Side-chain changes in a minibinder against a ferric uptake regulator

The starting design is a 63-residue minibinder that lays one strand alongside a strand of its target, a Fur family ferric uptake regulator from Hymenobacteraceae, and rests a helix on the largely hydrophobic surface beside it. All structures and effects on binding described here are computed, and none has been measured.

Target sequence: MAKPQEEALELLQRYSLRKTSCRLEVLDLLLHHNFALAHSDLEKQLGDKYDRVTLYRTLHAFEAKGVVHSINDISGAVKYALSQEACDQHQHHNHIHFSCTACGQTFCLNEVPVPTLSLPTDFDVERLHLSAQGTCKACRETVK

Starting binder sequence: GITIAVTVEALARRRGRLHPFTARVVARDLPRITDREQLRIIHRLLRRAMRRIRRMAQAVANQ

Structure prediction before any mutation:
């Protein structure tokens, strides 16, 4: 049986965040979606359980700890996606973020393997930043 | 088309000293790719960008 909240709990523990039900459910949504979520998306999914202020505080706490990062889309709305460091729990879970130039959505591409970067032995990689841009599947399917 | 960017920040040890090494590669594919293969194209572009970064680092190491 898959336990998505187990992954969310691991993230909270990794980033030294206390467990609350709101934090678990927000992380679970981010883990299940392949695109960044706006505050309105969270309110639509969780607003019957948590008020808007609680959801905002949760996202700000996550951003402050580096669990998520904010993305401005072309509509001016702020969206949140799991940071690449949060997605890199194991060597085969590295992710690249894809920004759609047509709809402005940003996706975490969980199924794209990120190749290992092997530099000469006297090089220590400190940071690797990956981004992609193009037209997402949904936008390609509506455009002929 | 698909565009990717890969940026690496590393420290290179040369003659007992540490030197910063930063590389950025932008890679693009032609706009005719089908939506069914977009993920495969992104993976291919990542591999190409990382090969280029490895060659740049090797050139630095050879100096």
């Amino acid at each position: 049986m898959a336990k998505p909240q187990e992954e969310a709990l691991e993230l909270l523990q990794r980033y030294s965040l206390r467990k609350t039900s709101c934090r678990l459910e927000v992380l679970d949504l981010l883990l299940h979606h392949n695109f960044a979520l706006a505050h309105s998306d969270l309110e639509k999914q969780l607003g019957d359980k948590y008020d808007r202020v609680t959801l905002y505080r949760t996202l700000h706490a996550f951003e402050a700890k580096g669990v998520v990062h904010s993305i401005n889309d072309i509509s001016g709305a702020v969206k949140y996606a799991l940071s690449q460091e949060a997605c890199d729990q194991h060597q085969h879970h590295n992710h690249i973020h894809f920004s759609c130039t047509a709809c402005g959505q940003t996706f975490c591409l969980n199924e794209v393997p990120v190749p290992t970067l092997s530099l000469p032995t006297d090089f220590d990689v400190e940071r690797l930043h990956l981004s992609a841009q193009g037209t997402c599947k949904a936008c390609r399917e509506t455009v002929k | 088309g698909i565009t990717i960017a890969v940026t690496v920040e590393a420290l290179a040890r040369r003659r007992g000293r540490l030197h910063p090494f930063t590389a950025r590669v932008v890679a693009r594919d032609l706009p005719r790719i089908t939506d069914r293969e977009q993920l495969r194209i992104i993976h291919r572009l990542l591999r190409r960008a990382m090969r280029r970064i490895r060659r740049m680092a090797q050139a630095v190491a050879n100096q």

Backbone hydrogen bonds set the register, or alignment, of the paired strands: binder T3 meets target Q133, and binder A5, T7, E9, L11 and R13 continue the ladder to target D122. Along the helix, binder L39, I42, L46 and M50 cover target side chains including F98, L109, V112, P115 and L117. Each variant is made from the best design so far, called the reference, and compared with it.

The change L11→H leaves predicted binding about the same. Either strand residue bonds to the backbone of target D124 and lies against target E126, and the starting design remains the reference.

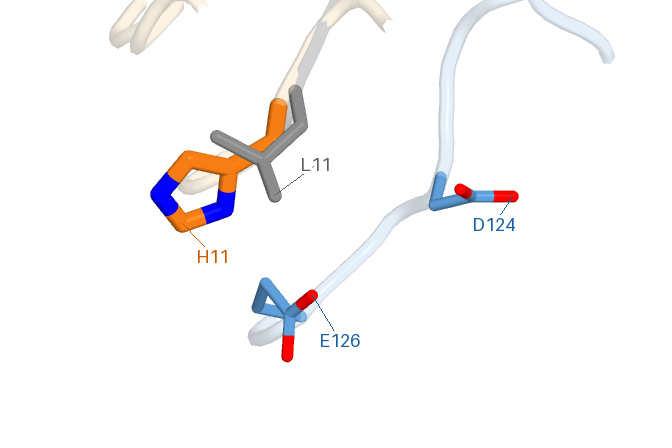
L11→H beside target D124 and E126, with the old side chain in gray, the new in orange and target residues in blue. In every panel, a dashed line is a polar contact in that particular model; the description keeps to bonds found in a majority of the models.

With T3→L, predicted binding is again similar. In this loop position, leucine keeps the backbone bond to target Q133 and reaches target I74, but the added contact brings no evident benefit and the change is dropped.

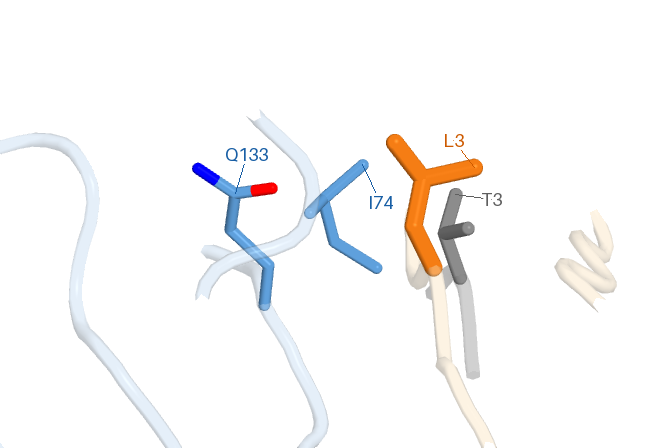
T3→L with target I74 and Q133.

I2→F makes predicted binding stronger. Isoleucine only grazes target Q133, whereas phenylalanine settles against target F98 and G134, plausibly because its larger ring can reach an aromatic partner. Binder L46 also trades target I96 for V114. This variant becomes the reference.

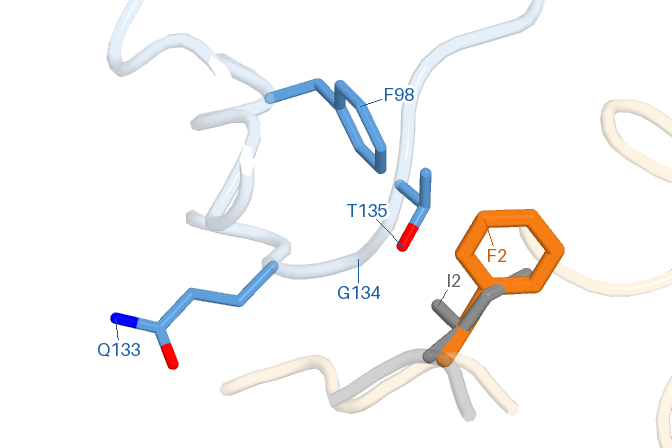
I2→F with target F98, Q133, G134 and T135.

Predicted binding is weaker after H43→M. On the helix, histidine rests on target V112 and P113, while methionine touches P113 and P115. Binder I42 and L46 lose target L109 and V114 respectively, suggesting that the flexible chain seats the helix less well. Histidine stays.

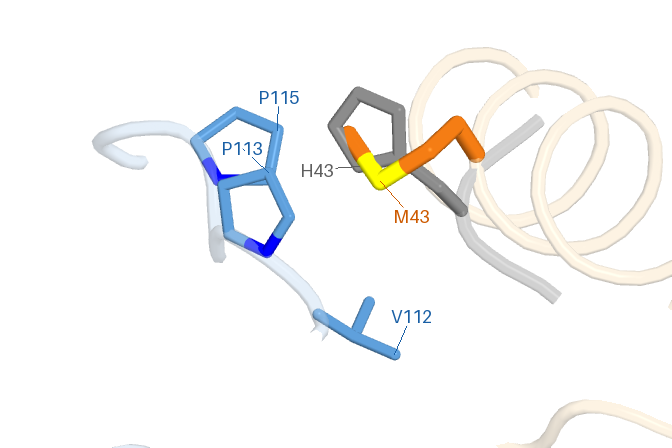
H43→M with target V112, P113 and P115.

E9→R gives much stronger predicted binding. Glutamate pairs with the backbone of target E126 and R127, but arginine pairs with target H129 and makes a further hydrogen bond to it. The strand has slid by two residues, so binder A5 now meets target Q133 and binder T7 meets target S131. Binder F2 leaves target F98 and G134 for T135 and R140, and binder R13 forms a salt bridge with target E126.

Because side chains alternate between the faces of a strand, such a slide keeps each on its own face while giving it new neighbours. The gain probably reflects this whole rearrangement. The variant, carrying F2 and R9, becomes the reference.

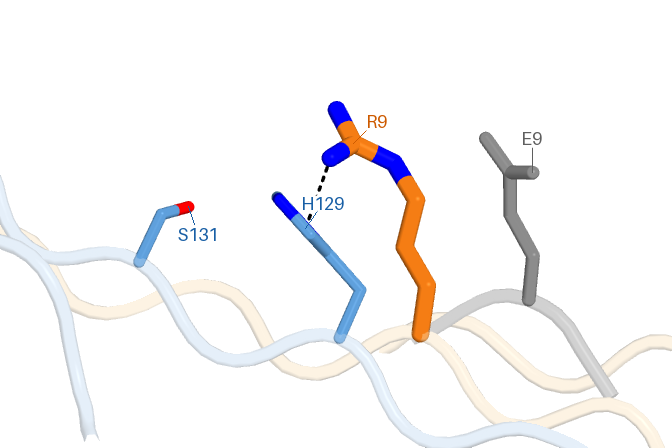
E9→R with target H129 and S131, the old binder laid onto the new pose.

A57→V has little effect on predicted binding. Both helix residues touch target L119, P120 and F123, a hydrophobic patch that seems to accept the extra bulk without rewarding it. Other contacts are both gained and lost, and alanine is retained.

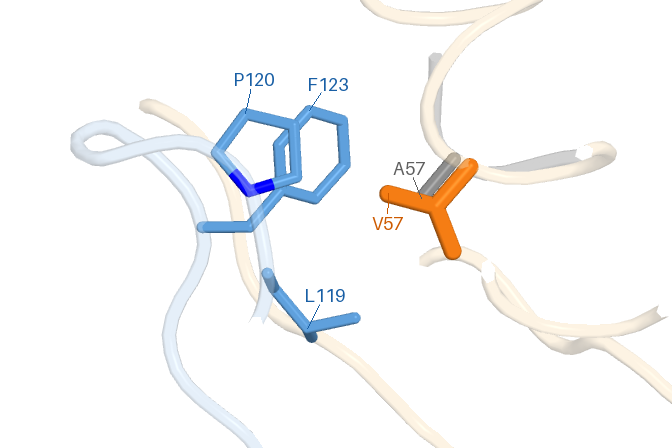
A57→V with target L119, P120 and F123.

Reversing a charge on the helix with R54→E makes predicted binding much weaker. Glutamate keeps arginine's contact with target S118, adds a hydrogen bond to its backbone and touches target L117. However, the strand returns to its starting register, and binder F2 loses target T135 and R140. The local contacts do not explain this shift, and the change is discarded.

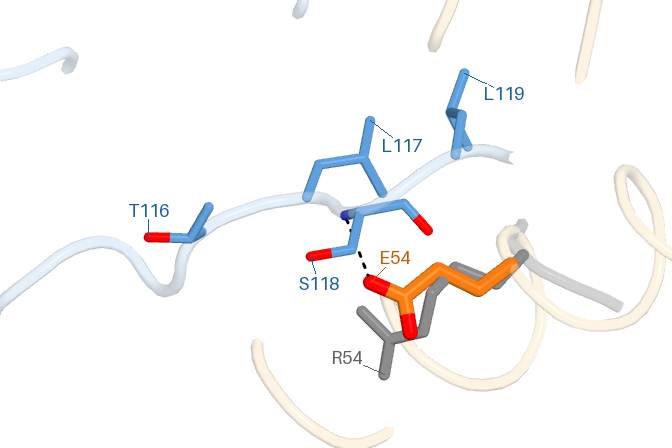
R54→E with target T116, L117, S118 and L119.

T7→I also weakens predicted binding greatly. Threonine pairs with the backbone of target S131, whereas isoleucine pairs with and leans on target H129, again in the starting register. The reference stands.

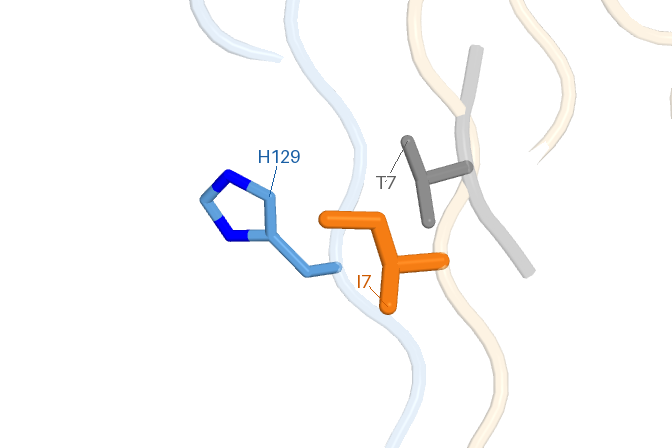
T7→I with target H129, the old binder superimposed on the new pose.

With T7→S, predicted binding is likewise much weaker. Serine also moves from target S131 to H129, and binder F2 falls back onto target F98 and G134. Neither isoleucine's branching nor serine's hydroxyl appears sufficient to stand in for threonine, which stays.

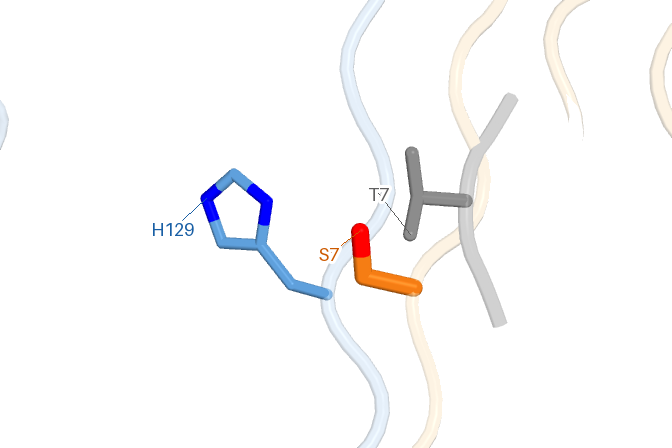
T7→S with target H129, the old binder laid onto the new pose.

Predicted binding holds about level after R14→F. The ring lies against target D122 and F123 as arginine does, so a positive charge seems unnecessary at this end of the strand. Binder R15 loses its salt bridge to target D122 with no clear net cost. The change is not carried forward.

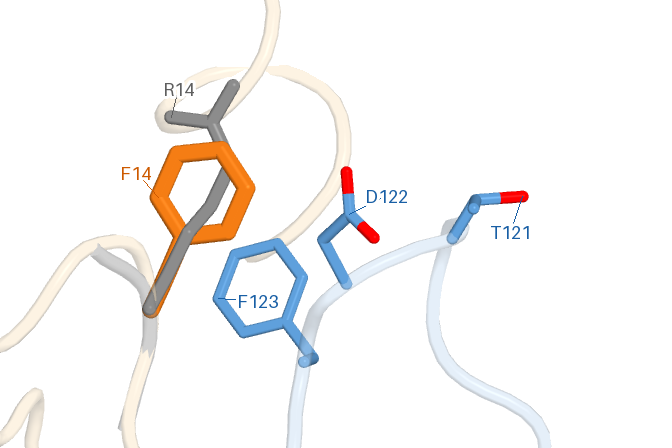
R14→F with target T121, D122 and F123.

R32→M makes no appreciable difference to predicted binding. Hydrogen bonds from this loop arginine to the backbone of target R140 and V143 give way to simple contact with R140. Those bonds may contribute little, or the new packing may offset their loss. The reference keeps arginine.

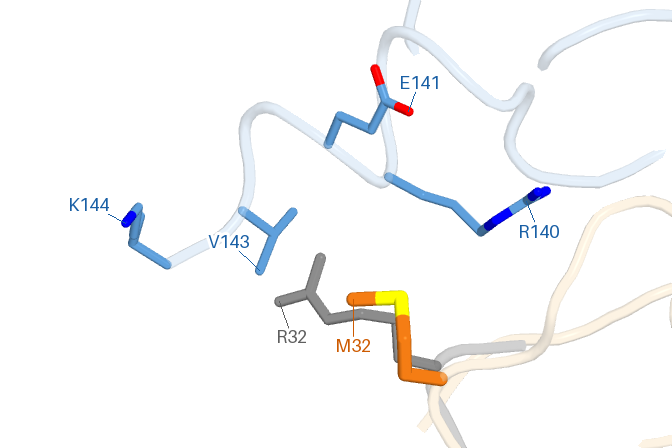
R32→M with target R140, E141, V143 and K144.

After L39→F, predicted binding is much weaker. Leucine fits against target L109 and V112; phenylalanine touches both and adds target E111, but the strand reverts to its starting register. The ring may be too bulky for the way the reference seats its helix, and leucine is kept.

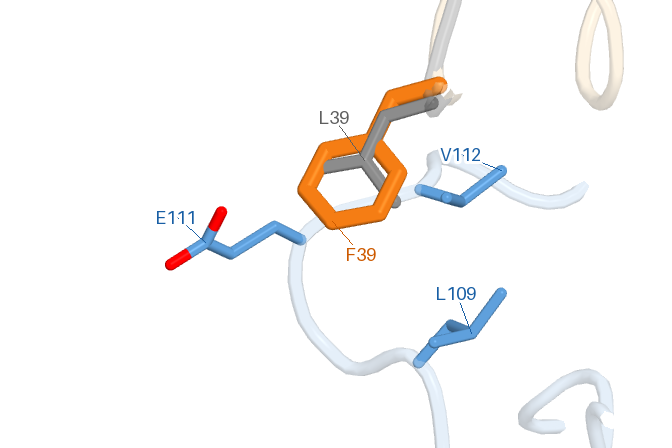
L39→F with target L109, E111 and V112.

H43→R produces much weaker predicted binding. Arginine retains target P113 but loses V112, and the strand slips back. Since methionine also loses target V112, the compact histidine ring appears to fit here better than a long, flexible chain. It remains in the reference.

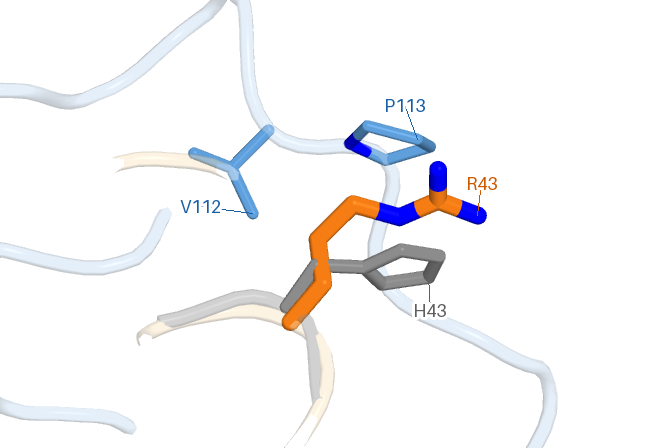
H43→R with target V112 and P113.

Predicted binding is far weaker with R14→L, which is set aside. Leucine gives up target D122 and F123 without finding another lasting partner, and the starting register returns. Arginine and phenylalanine both reach further and end in flat groups, which may be what this position needs.

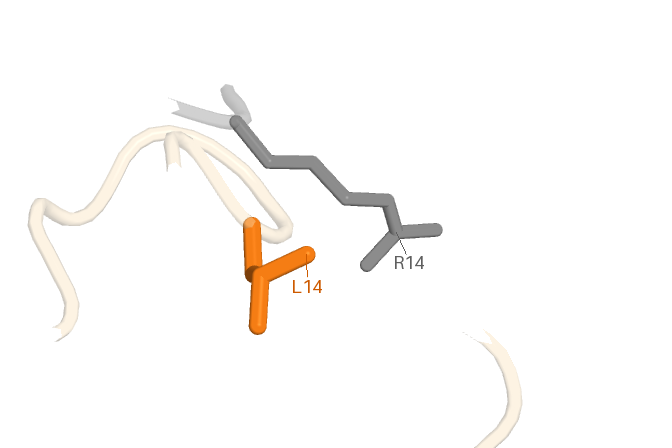
R14→L, with the old binder laid onto the new pose and no target residue near enough to draw.

F2→Y adds only a hydroxyl, yet predicted binding becomes much weaker. Phenylalanine lies against target T135, R140 and V143, while tyrosine sits on target F98 and G134 and hydrogen-bonds to the T135 backbone. That bond may favor the starting register, which this variant adopts. Phenylalanine is retained.

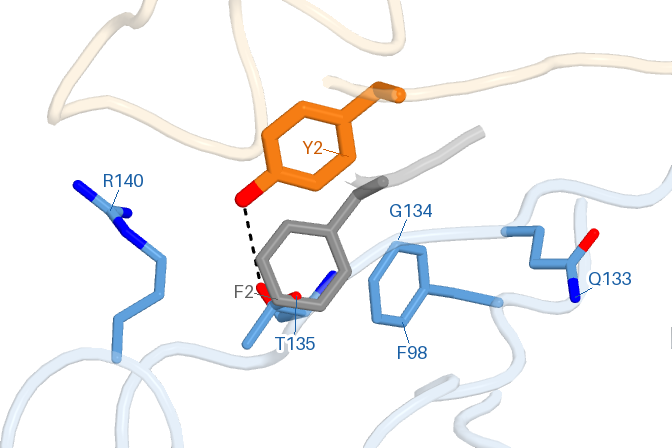
F2→Y with target F98, Q133, G134, T135 and R140, the old binder superimposed on the new pose.

R13→S leaves predicted binding far weaker. Arginine lies along target E126 and pairs with its charge, neither of which the short, neutral serine does, and the backbone bond moves from target D124 to D122. Binder A12 also loses target V125. The salt bridge probably helps anchor this end of the strand, and arginine stays.

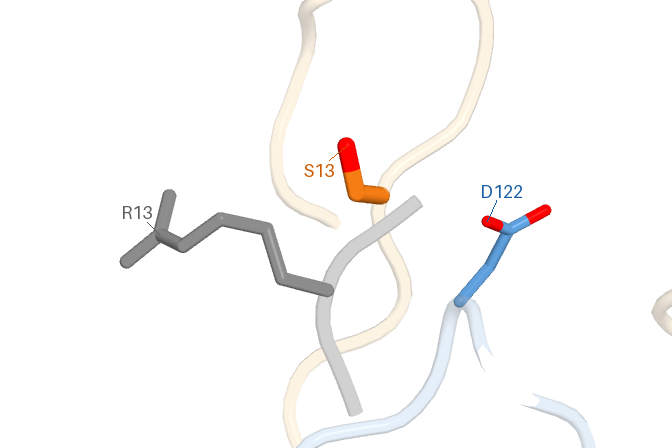
R13→S with target D122, the old binder laid onto the new pose.

With T7→Q, predicted binding is essentially unchanged, and the reference stands. Glutamine preserves the backbone bond to target S131. A polar side chain larger than serine would fit all the results at this position, although the contacts do not show why.

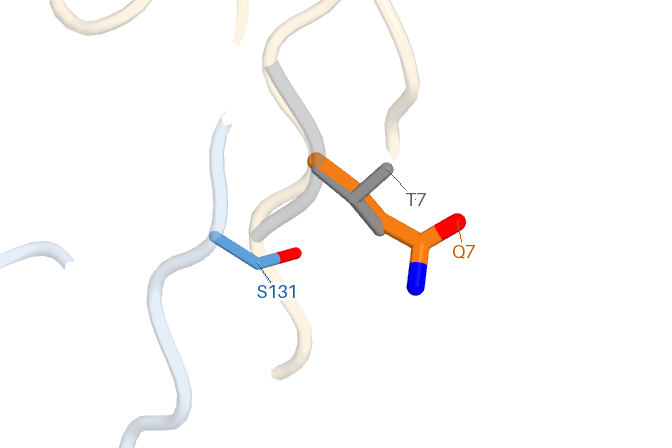
T7→Q with target S131.

V60→S scarcely alters predicted binding and is not adopted. Valine rests on target F123, while serine only brushes it. This contact near the helix end seems dispensable, perhaps because other binder residues also cover that ring.

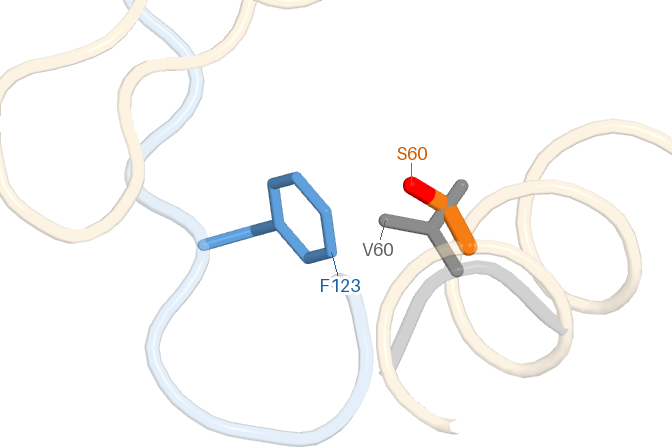
V60→S with target F123.

The best design overall carries I2→F and E9→R. Its predicted binding is much stronger than that of the starting design, and its interface is modelled with confidence.

Final binder sequence: GFTIAVTVRALARRRGRLHPFTARVVARDLPRITDREQLRIIHRLLRRAMRRIRRMAQAVANQ

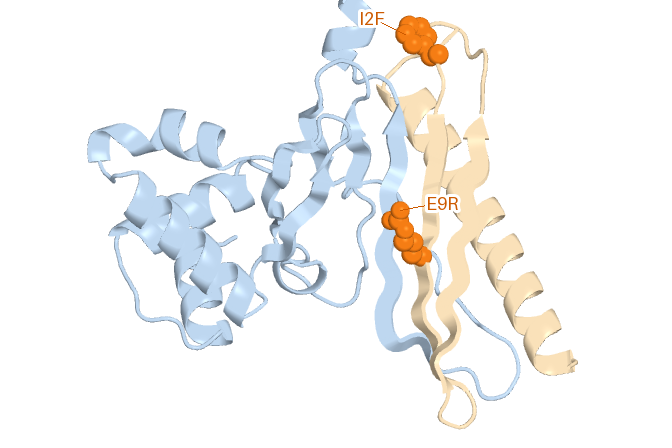
The final complex, with the target in pale blue, the binder in pale orange and the side chains changed by I2→F and E9→R as orange spheres.

Against this target, the predictions favor a strand aligned so that binder A5, T7, R9 and R13 pair with target Q133, S131, H129 and D124 respectively. On the binder, they favor phenylalanine at position 2, arginine at 9, threonine or glutamine at 7, and arginine or phenylalanine at 14, with arginine at 13 to meet the charge of target E126. The helix supplies a mostly hydrophobic face, on which binder L39 and H43 suit the surface around target V112, and arginine is preferred to glutamate at 54. Binder positions 32, 57 and 60 tolerate the changes tried.

The predictions disfavor tyrosine at binder position 2, isoleucine or serine at 7, serine at 13, leucine at 14, phenylalanine at 39 and long, flexible chains at 43. Above all, they argue against changes that let the strand slip back to its starting register, even when the new side chain gains contacts of its own.